Mutating a Minibinder Against a Putative Pre-16S rRNA Nuclease

The target is a putative pre-16S rRNA nuclease from the Parcubacteria group.

Target sequence: MSHVLAIDYGKKNVGIAITVDADHKIVPLTTLDACGPDFWDDMDECVKEHDISTIVVGLPLGLNDTETEQTREARDFIETVRARYALPVHEYDERMTSRLADQLVSQPLQTNMPVDHFVAAQILEEYLNKI

Starting binder sequence: SPRYRRYYLSWKAFADRLREEQREQIRAVERKFPEGSPEYIEAIRQVNEFYGLLLAIVEKYKNQFKDDQ

Backbone model:
């Protein structure tokens, strides 16, 4: 079966979620260290071990469609992923997913737990609901 | 499936740790503000709202595999 992998890209943390099974259940899979020496080996494992046929990467646009430094970094990452895996890579406008991300940004509180893979799962769910 | 049981158990542990963090944040509010003060009430509401959001999301994905236990 063909599966989708979603990515919540960030400078430090990269959240990964995948579909599994015929009914496309969503697994918040892992959070990877973007600065770690094993990052691309770990990415390869996520893509190759789960029968992935499509990749979706969240694109963090600013207010009024403003492209930020974060937007440009995410696009550079997308081009690297396209070149590496030879799979369709789609951008997903993160402003469309945004309850968790908006709530986290608006809060003075922070968790010590890495939640990036749950953000990736929300991106994946919203992407699947639109196609 | 053993794979899905591992996912379920790891997310259950993740949710439990979030609940522990929530309790620590509530205790910090209790130390900082008099019980019943407007500051106490608002801070408790914010803590519960933040962790309620995170826990709801974790539970949502965990419960997809509930019947696989």
């Amino acid at each position: 079966m063909s599966h989708v992998l979603a990515i919540d890209y960030g400078k430090k943390n990269v959240g990964i979620a995948i579909t599994v099974d015929a009914d496309h259940k969503i697994v918040p899979l892992t959070t990877l260290d973007a600065c770690g020496p094993d990052f691309w080996d770990d990415m390869d494992e996520c893509v190759k071990e789960h029968d992935i046929s499509t990749i979706v990467v969240g694109l963090p646009l600013g207010l009024n469609d403003t492209e930020t430094e974060q937007t440009r970094e995410a696009r550079d990452f997308i081009e690297t992923v396209r070149a590496r895996y030879a799979l369709p890579v789609h951008e997903y406008d993160e402003r469309m997913t945004s309850r968790l991300a908006d709530q986290l940004v608006s809060q003075p509180l922070q968790t010590n737990m890495p939640v990036d893979h749950f953000v990736a799962a929300q991106i994946l769910e919203e992407y699947l609901n639109k196609i | 499936s053993p794979r899905y049981r591992r996912y379920y158990l790891s997310w259950k542990a993740f949710a439990d740790r979030l609940r522990e963090e929530q309790r620590e944040q509530i205790r910090a509010v209790e130390r900082k503000f008099p019980e019943g003060s407007p500051e106490y009430i608002e801070a408790i509401r914010q803590v519960n709202e933040f962790y309620g959001l995170l826990l709801a999301i974790v539970e949502k994905y965990k419960n997809q595999f509930k019947d696989d236990q």

All structures and binding changes here come from a prediction model's assessment of each variant's interface, and none is measured.

The first round makes Y7I and F50M in the starting binder, our initial reference, and the pair is predicted to be tolerated. In the binder's first helix, I7 gives up the tyrosine's contact with target V27. In its second helix, F50 lies against target L104, Q107 and L109 through T111, of which M50 keeps only L109. Neither aromatic ring appears essential, but with no gain the reference stands.

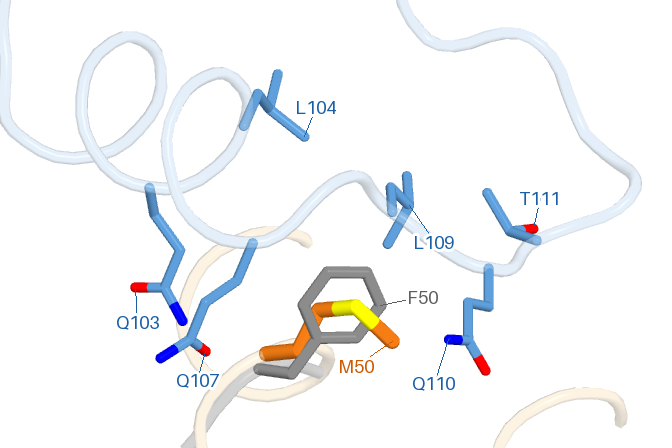
F50M beside target Q103, L104, Q107 and L109 through T111, with the old side chain gray, the new one orange and target residues blue. Each close-up shows one of several predicted models, with close polar atoms joined by dashes; a bond that most other predictions lack is treated as absent in the text.

The next round combines F50W, L54A and Y61L, and predicted affinity is far lower. The mutations enlarge binder residue 50, shorten residue 54 beside target T111, and remove a tyrosine that meets target I26, P28, F118 and A121 and hydrogen-bonds to E125. The variant cannot be placed reliably on the target, so no single cause can be identified.

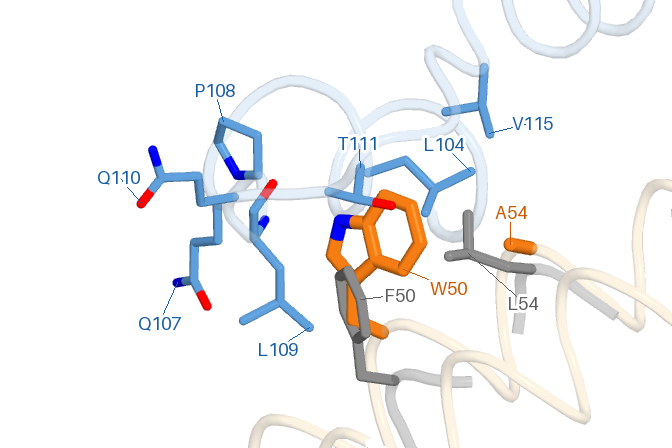
F50W and L54A with target L104, Q107 through T111, and V115.

E49P leaves predicted affinity essentially unchanged. Neither the glutamate nor the proline makes a lasting contact with the target. Proline usually strains a helix, yet no penalty shows at this point in the binder's second helix. The reference is retained.

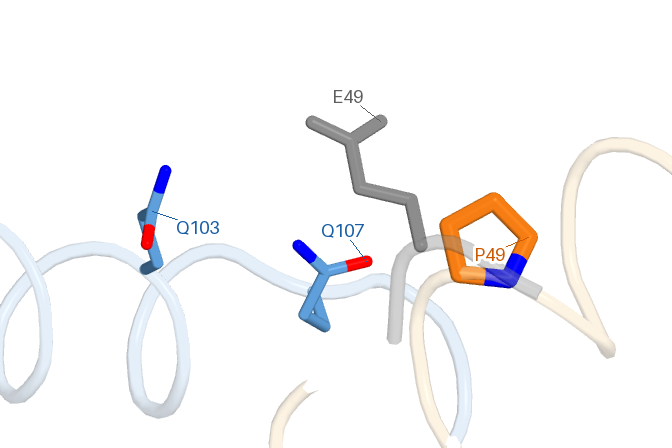
E49P near target Q103 and Q107.

Y61W with Q64W is also predicted to be tolerated. Binder W61 keeps the tyrosine's nonpolar neighbors but loses its hydrogen bonds. Residue 64 leaves target K25 and the I26 backbone to reach P28, H117 and F118. The binder shifts, and its Y4 lets go of target V20 and D21. New contacts may simply offset lost ones, and the pair is not kept.

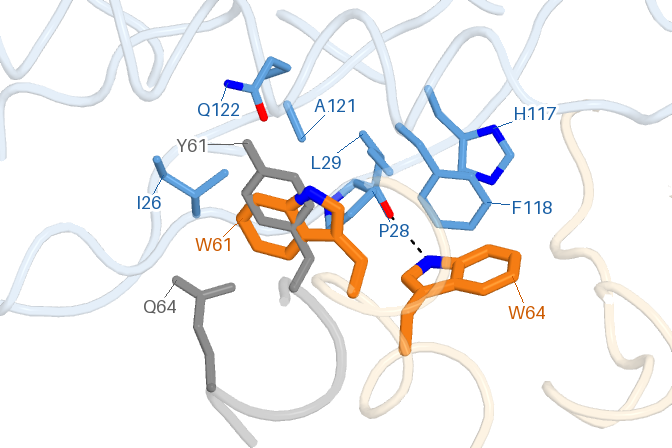
Y61W and Q64W among target I26, P28, L29, H117, F118, A121 and Q122.

The following round tests F50L alone, which is predicted to be advantageous. The leucine touches only target L109 and Q110, a smaller area than the phenylalanine covers, while binder Q46 now reaches target P108 and L109. A compact hydrophobic side chain may let this target loop settle more comfortably against the helix. This variant becomes the reference.

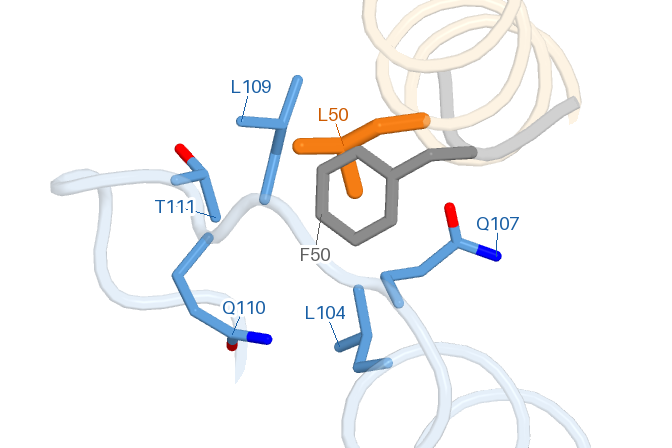
F50L beside target L104, Q107, L109, Q110 and T111.

With L18F and L54V, predicted affinity stays about level. Binder F18 adds target T111 to the leucine's contact with M113, whereas the shorter V54 trades target L104 and T111 for V115. Both positions remain hydrophobic, and their effects may be small or may cancel. Neither mutation is adopted here.

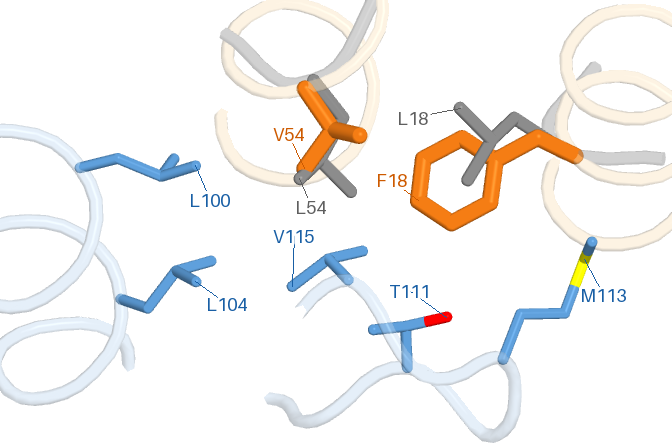
L18F and L54V with target L100, L104, T111, M113 and V115.

F14I and I57V together give higher predicted affinity. Binder F14 spreads across target M113, V115, H117 and F118, while I14 touches just F118. V57 keeps the isoleucine's target partners, L100, F118 and Q122. Binder W11 regains contact with target F118, and binder R3 forms a salt bridge to target D21. Less bulk around F118 may improve the fit, though the two mutations cannot be separated. Both enter the reference.

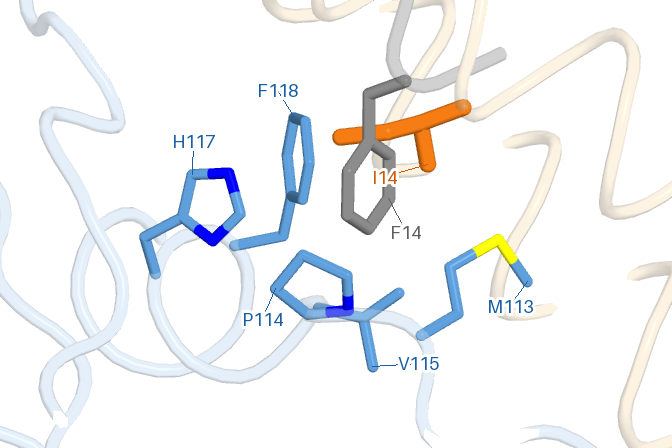
F14I facing target M113, P114, V115, H117 and F118.

The next round makes K60V, which is predicted to be severely damaging. The binder's lysine forms a salt bridge with target E125, and the short, uncharged valine makes no persistent target contact. The binder also shifts, losing first-helix contacts with target V20, V27 and L29. The charge pair probably helps hold the whole binder in position, so K60 stays.

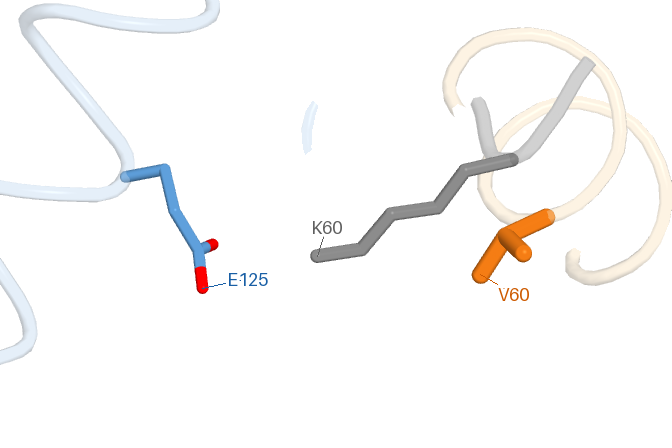
K60V opposite target E125.

Predicted affinity is higher with W11L and L18F. Binder L11 keeps target P28 and F118 but gives up V27 and a hydrogen bond to the P28 backbone, and binder Y7 takes over the V27 contact. F18 exchanges target L109 for T111 while holding M113. A ring may suit this loop, although L18F brought no net gain when paired with L54V, and neither mutation is isolated. The pair is carried forward as the new reference.

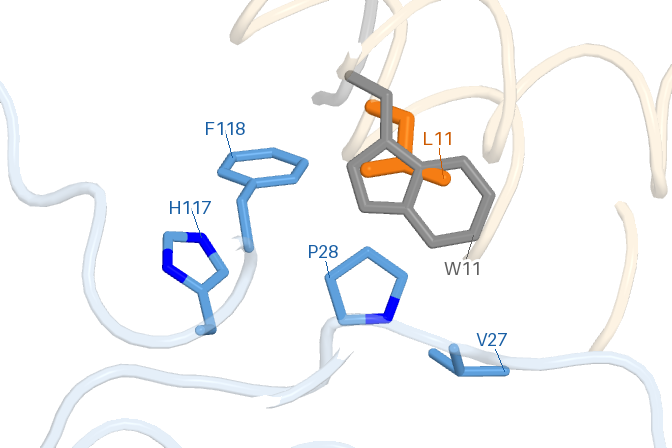
W11L against target V27, P28, H117 and F118.

For L50K with L54Y, predicted affinity is much lower. Binder K50 touches target Q107 and L109 and hydrogen-bonds to the Q110 backbone, while Y54 extends from target T111 to L104, Q107 and V115. Despite the added contacts, a charge and a bulky polar ring may be poorly accommodated among these partly hydrophobic neighbors.

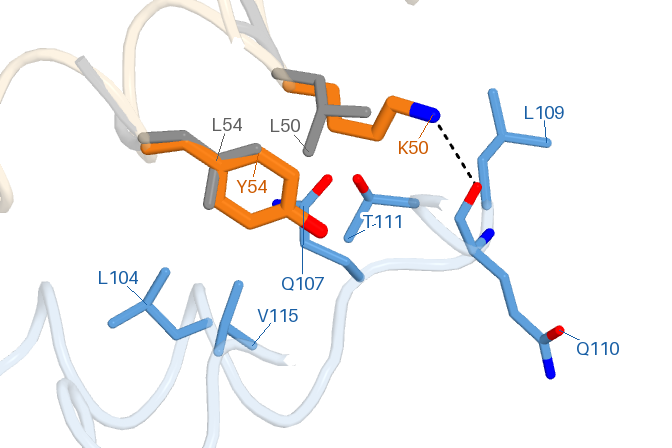
L50K and L54Y with target L104, Q107, L109 through T111, and V115.

R17W and E21D, both in the binder's first helix, are predicted to be strongly damaging. W17 adds target N112 to the arginine's contact with M113. The shorter D21 hydrogen-bonds to target N112 in place of T111, and binder F18 loses T111 too. Either the weakened hold on T111 or the tryptophan's bulk could be responsible.

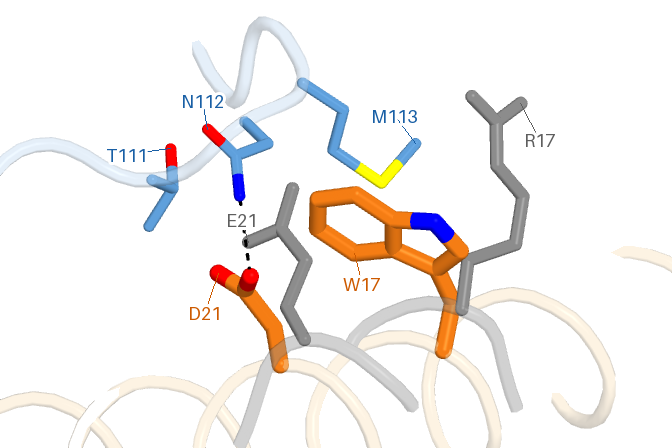
R17W and E21D beside target T111, N112 and M113.

V47I is predicted to be tolerated, with no clear gain. Both binder side chains rest against target L109, so the extra carbon finds no new partner. A distant salt bridge between binder R3 and target D21 reappears to little effect, and the reference keeps its valine.

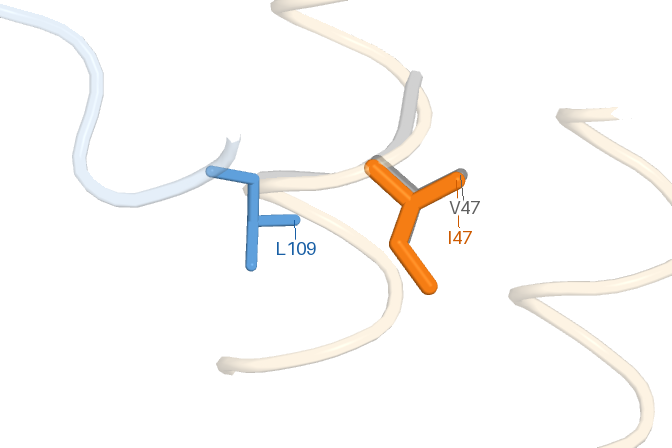
V47I next to target L109.

The next round tries L54Y by itself, and predicted affinity is lower. The tyrosine again adds target L104 and V115 to the leucine's contact with T111, but binder Y61 loses target F118. The ring may be too large or too polar for the site. The loss is smaller than when L50K accompanies it, which suggests that the lysine carries a cost of its own.

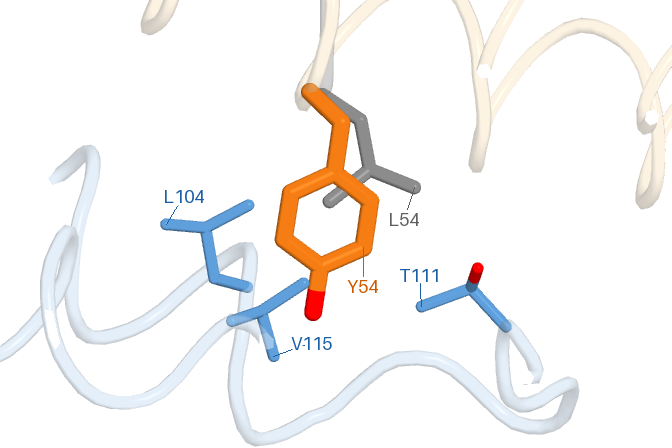
L54Y among target L104, T111 and V115.

Combining Y51Q, L54H and F65H is predicted to be very damaging. In the reference, binder Y51 only grazes target T111, L54 lies against it, and F65 covers target V20, K25 and V27. The variant has no dependable modelled placement, so its contacts cannot be read. Making hydrophobic positions more polar is a plausible cause, but the blame cannot be apportioned.

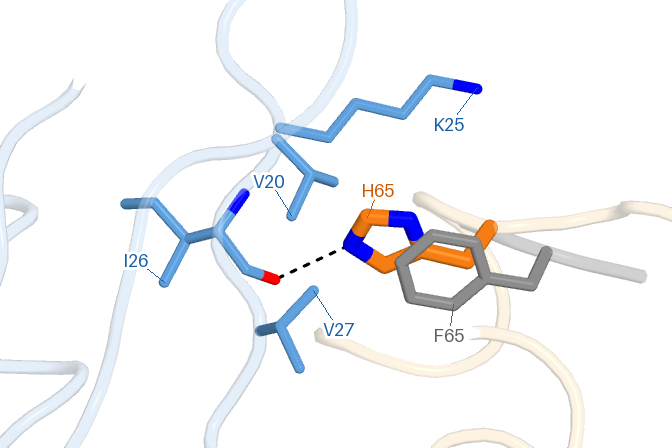
F65H with target V20, K25, I26 and V27.

L53D results in lower predicted affinity. The binder's leucine lies along a target helix at L100, Q103 and L104. Aspartate forms a salt bridge with target R99 and a hydrogen bond with Q103, but abandons both leucines. The new polar bonds apparently do not repay the lost hydrophobic contact, and L53 remains.

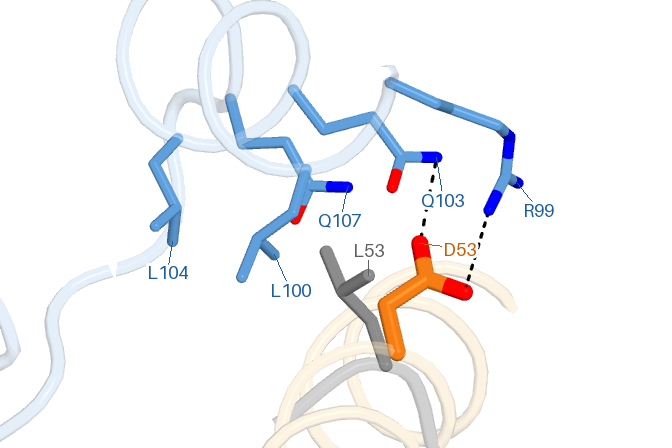
L53D beside target R99, L100, Q103, L104 and Q107.

E21P with Q64A gives far lower predicted affinity. These mutations remove the side chains that hydrogen-bond to target T111 and to the target's I26 backbone, and proline may also distort the binder's first helix. No trustworthy complex emerges, leaving these explanations unresolved.

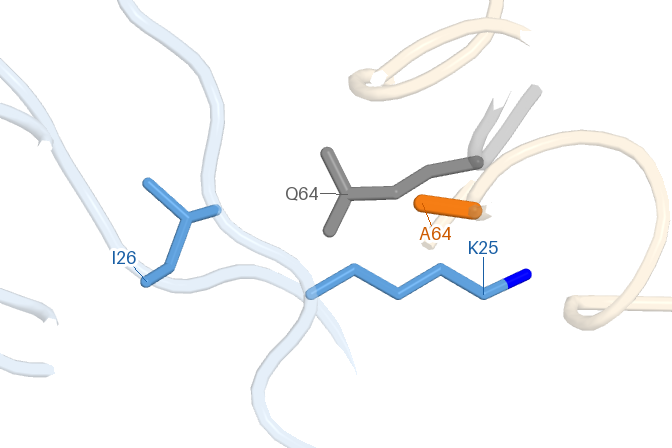
Q64A near target K25 and I26, with the variant laid onto the earlier design's pose.

The next round brings together I14Q, R17G and V47I, and the set is predicted to be advantageous. Binder Q14 exchanges nonpolar contacts with target M113 and F118 for a hydrogen bond to H117. G17 largely withdraws from target M113, while I47 stays on target L109. Binder F18 now also reaches target V115 and F118, perhaps using the vacated space. Since V47I alone is neutral, the gain probably involves the first-helix mutations. All three join the reference.

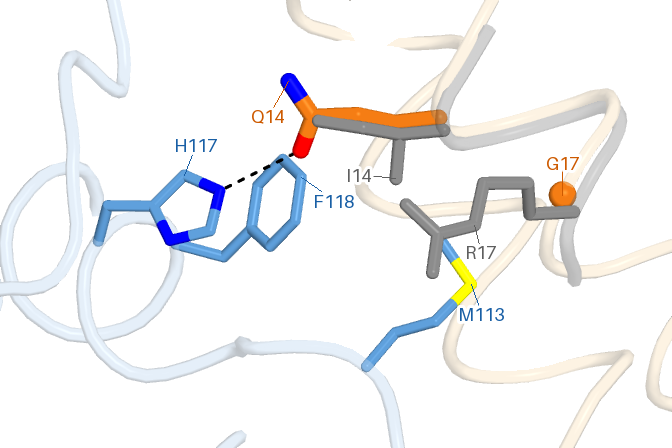
I14Q and R17G with target M113, H117 and F118.

Q46W, I47T and Y51L together are predicted to be damaging. Binder W46 leaves target P108 and L109 to hydrogen-bond with Q107, and T47 loses L109. L51 picks up that leucine, but binder L50 loses target Q110. Disturbed packing around the target loop is a likely explanation, though no mutation is tested alone. The reference is unchanged.

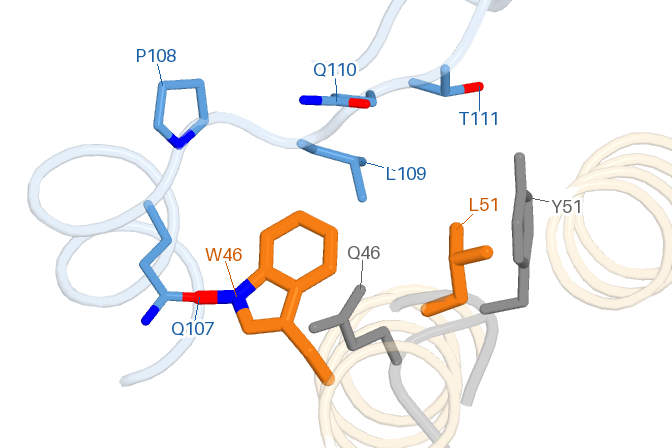
Q46W and Y51L along the target loop from Q107 to T111.

The best design overall is therefore the reference established by I14Q, R17G and V47I. Relative to the start, it carries W11L, F14Q, R17G, L18F, V47I, F50L and I57V. Its predicted affinity is much higher, and its interface is modelled with confidence.

Final binder sequence: SPRYRRYYLSLKAQADGFREEQREQIRAVERKFPEGSPEYIEAIRQINELYGLLLAVVEKYKNQFKDDQ

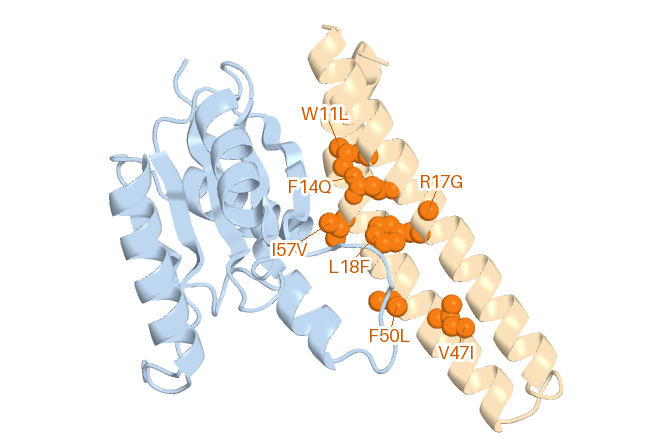
The final complex, with the target pale blue, the binder pale orange and side chains that differ from the start as orange spheres.

Against this target, the predictions favor moderately sized hydrophobic side chains along the binder's second helix: valine or isoleucine at 47 and leucine at 50 against target L109, L53 against target L100 and L104, leucine or perhaps valine at 54, and V57 and V58 against target F118. In the first helix they favor L11 beside target P28 and F18 across target T111, M113, V115 and F118, with less bulk at 14 and 17, although those choices arise only in combinations. Aromatic Y61 and F65 cover the target strand around I26 and V27.

The best-supported polar interaction is the salt bridge from binder K60 to target E125. The favored design also has hydrogen bonds from binder Q14 to target H117, from E21 to target T111, and from Q64 to the target's I26 backbone, whose individual worth is untested. The predictions argue against removing the lysine at 60, placing aspartate at 53 or tyrosine at 54, and probably against lysine at 50. Throughout, they favor side chains that fit their site over those that merely touch more of the target.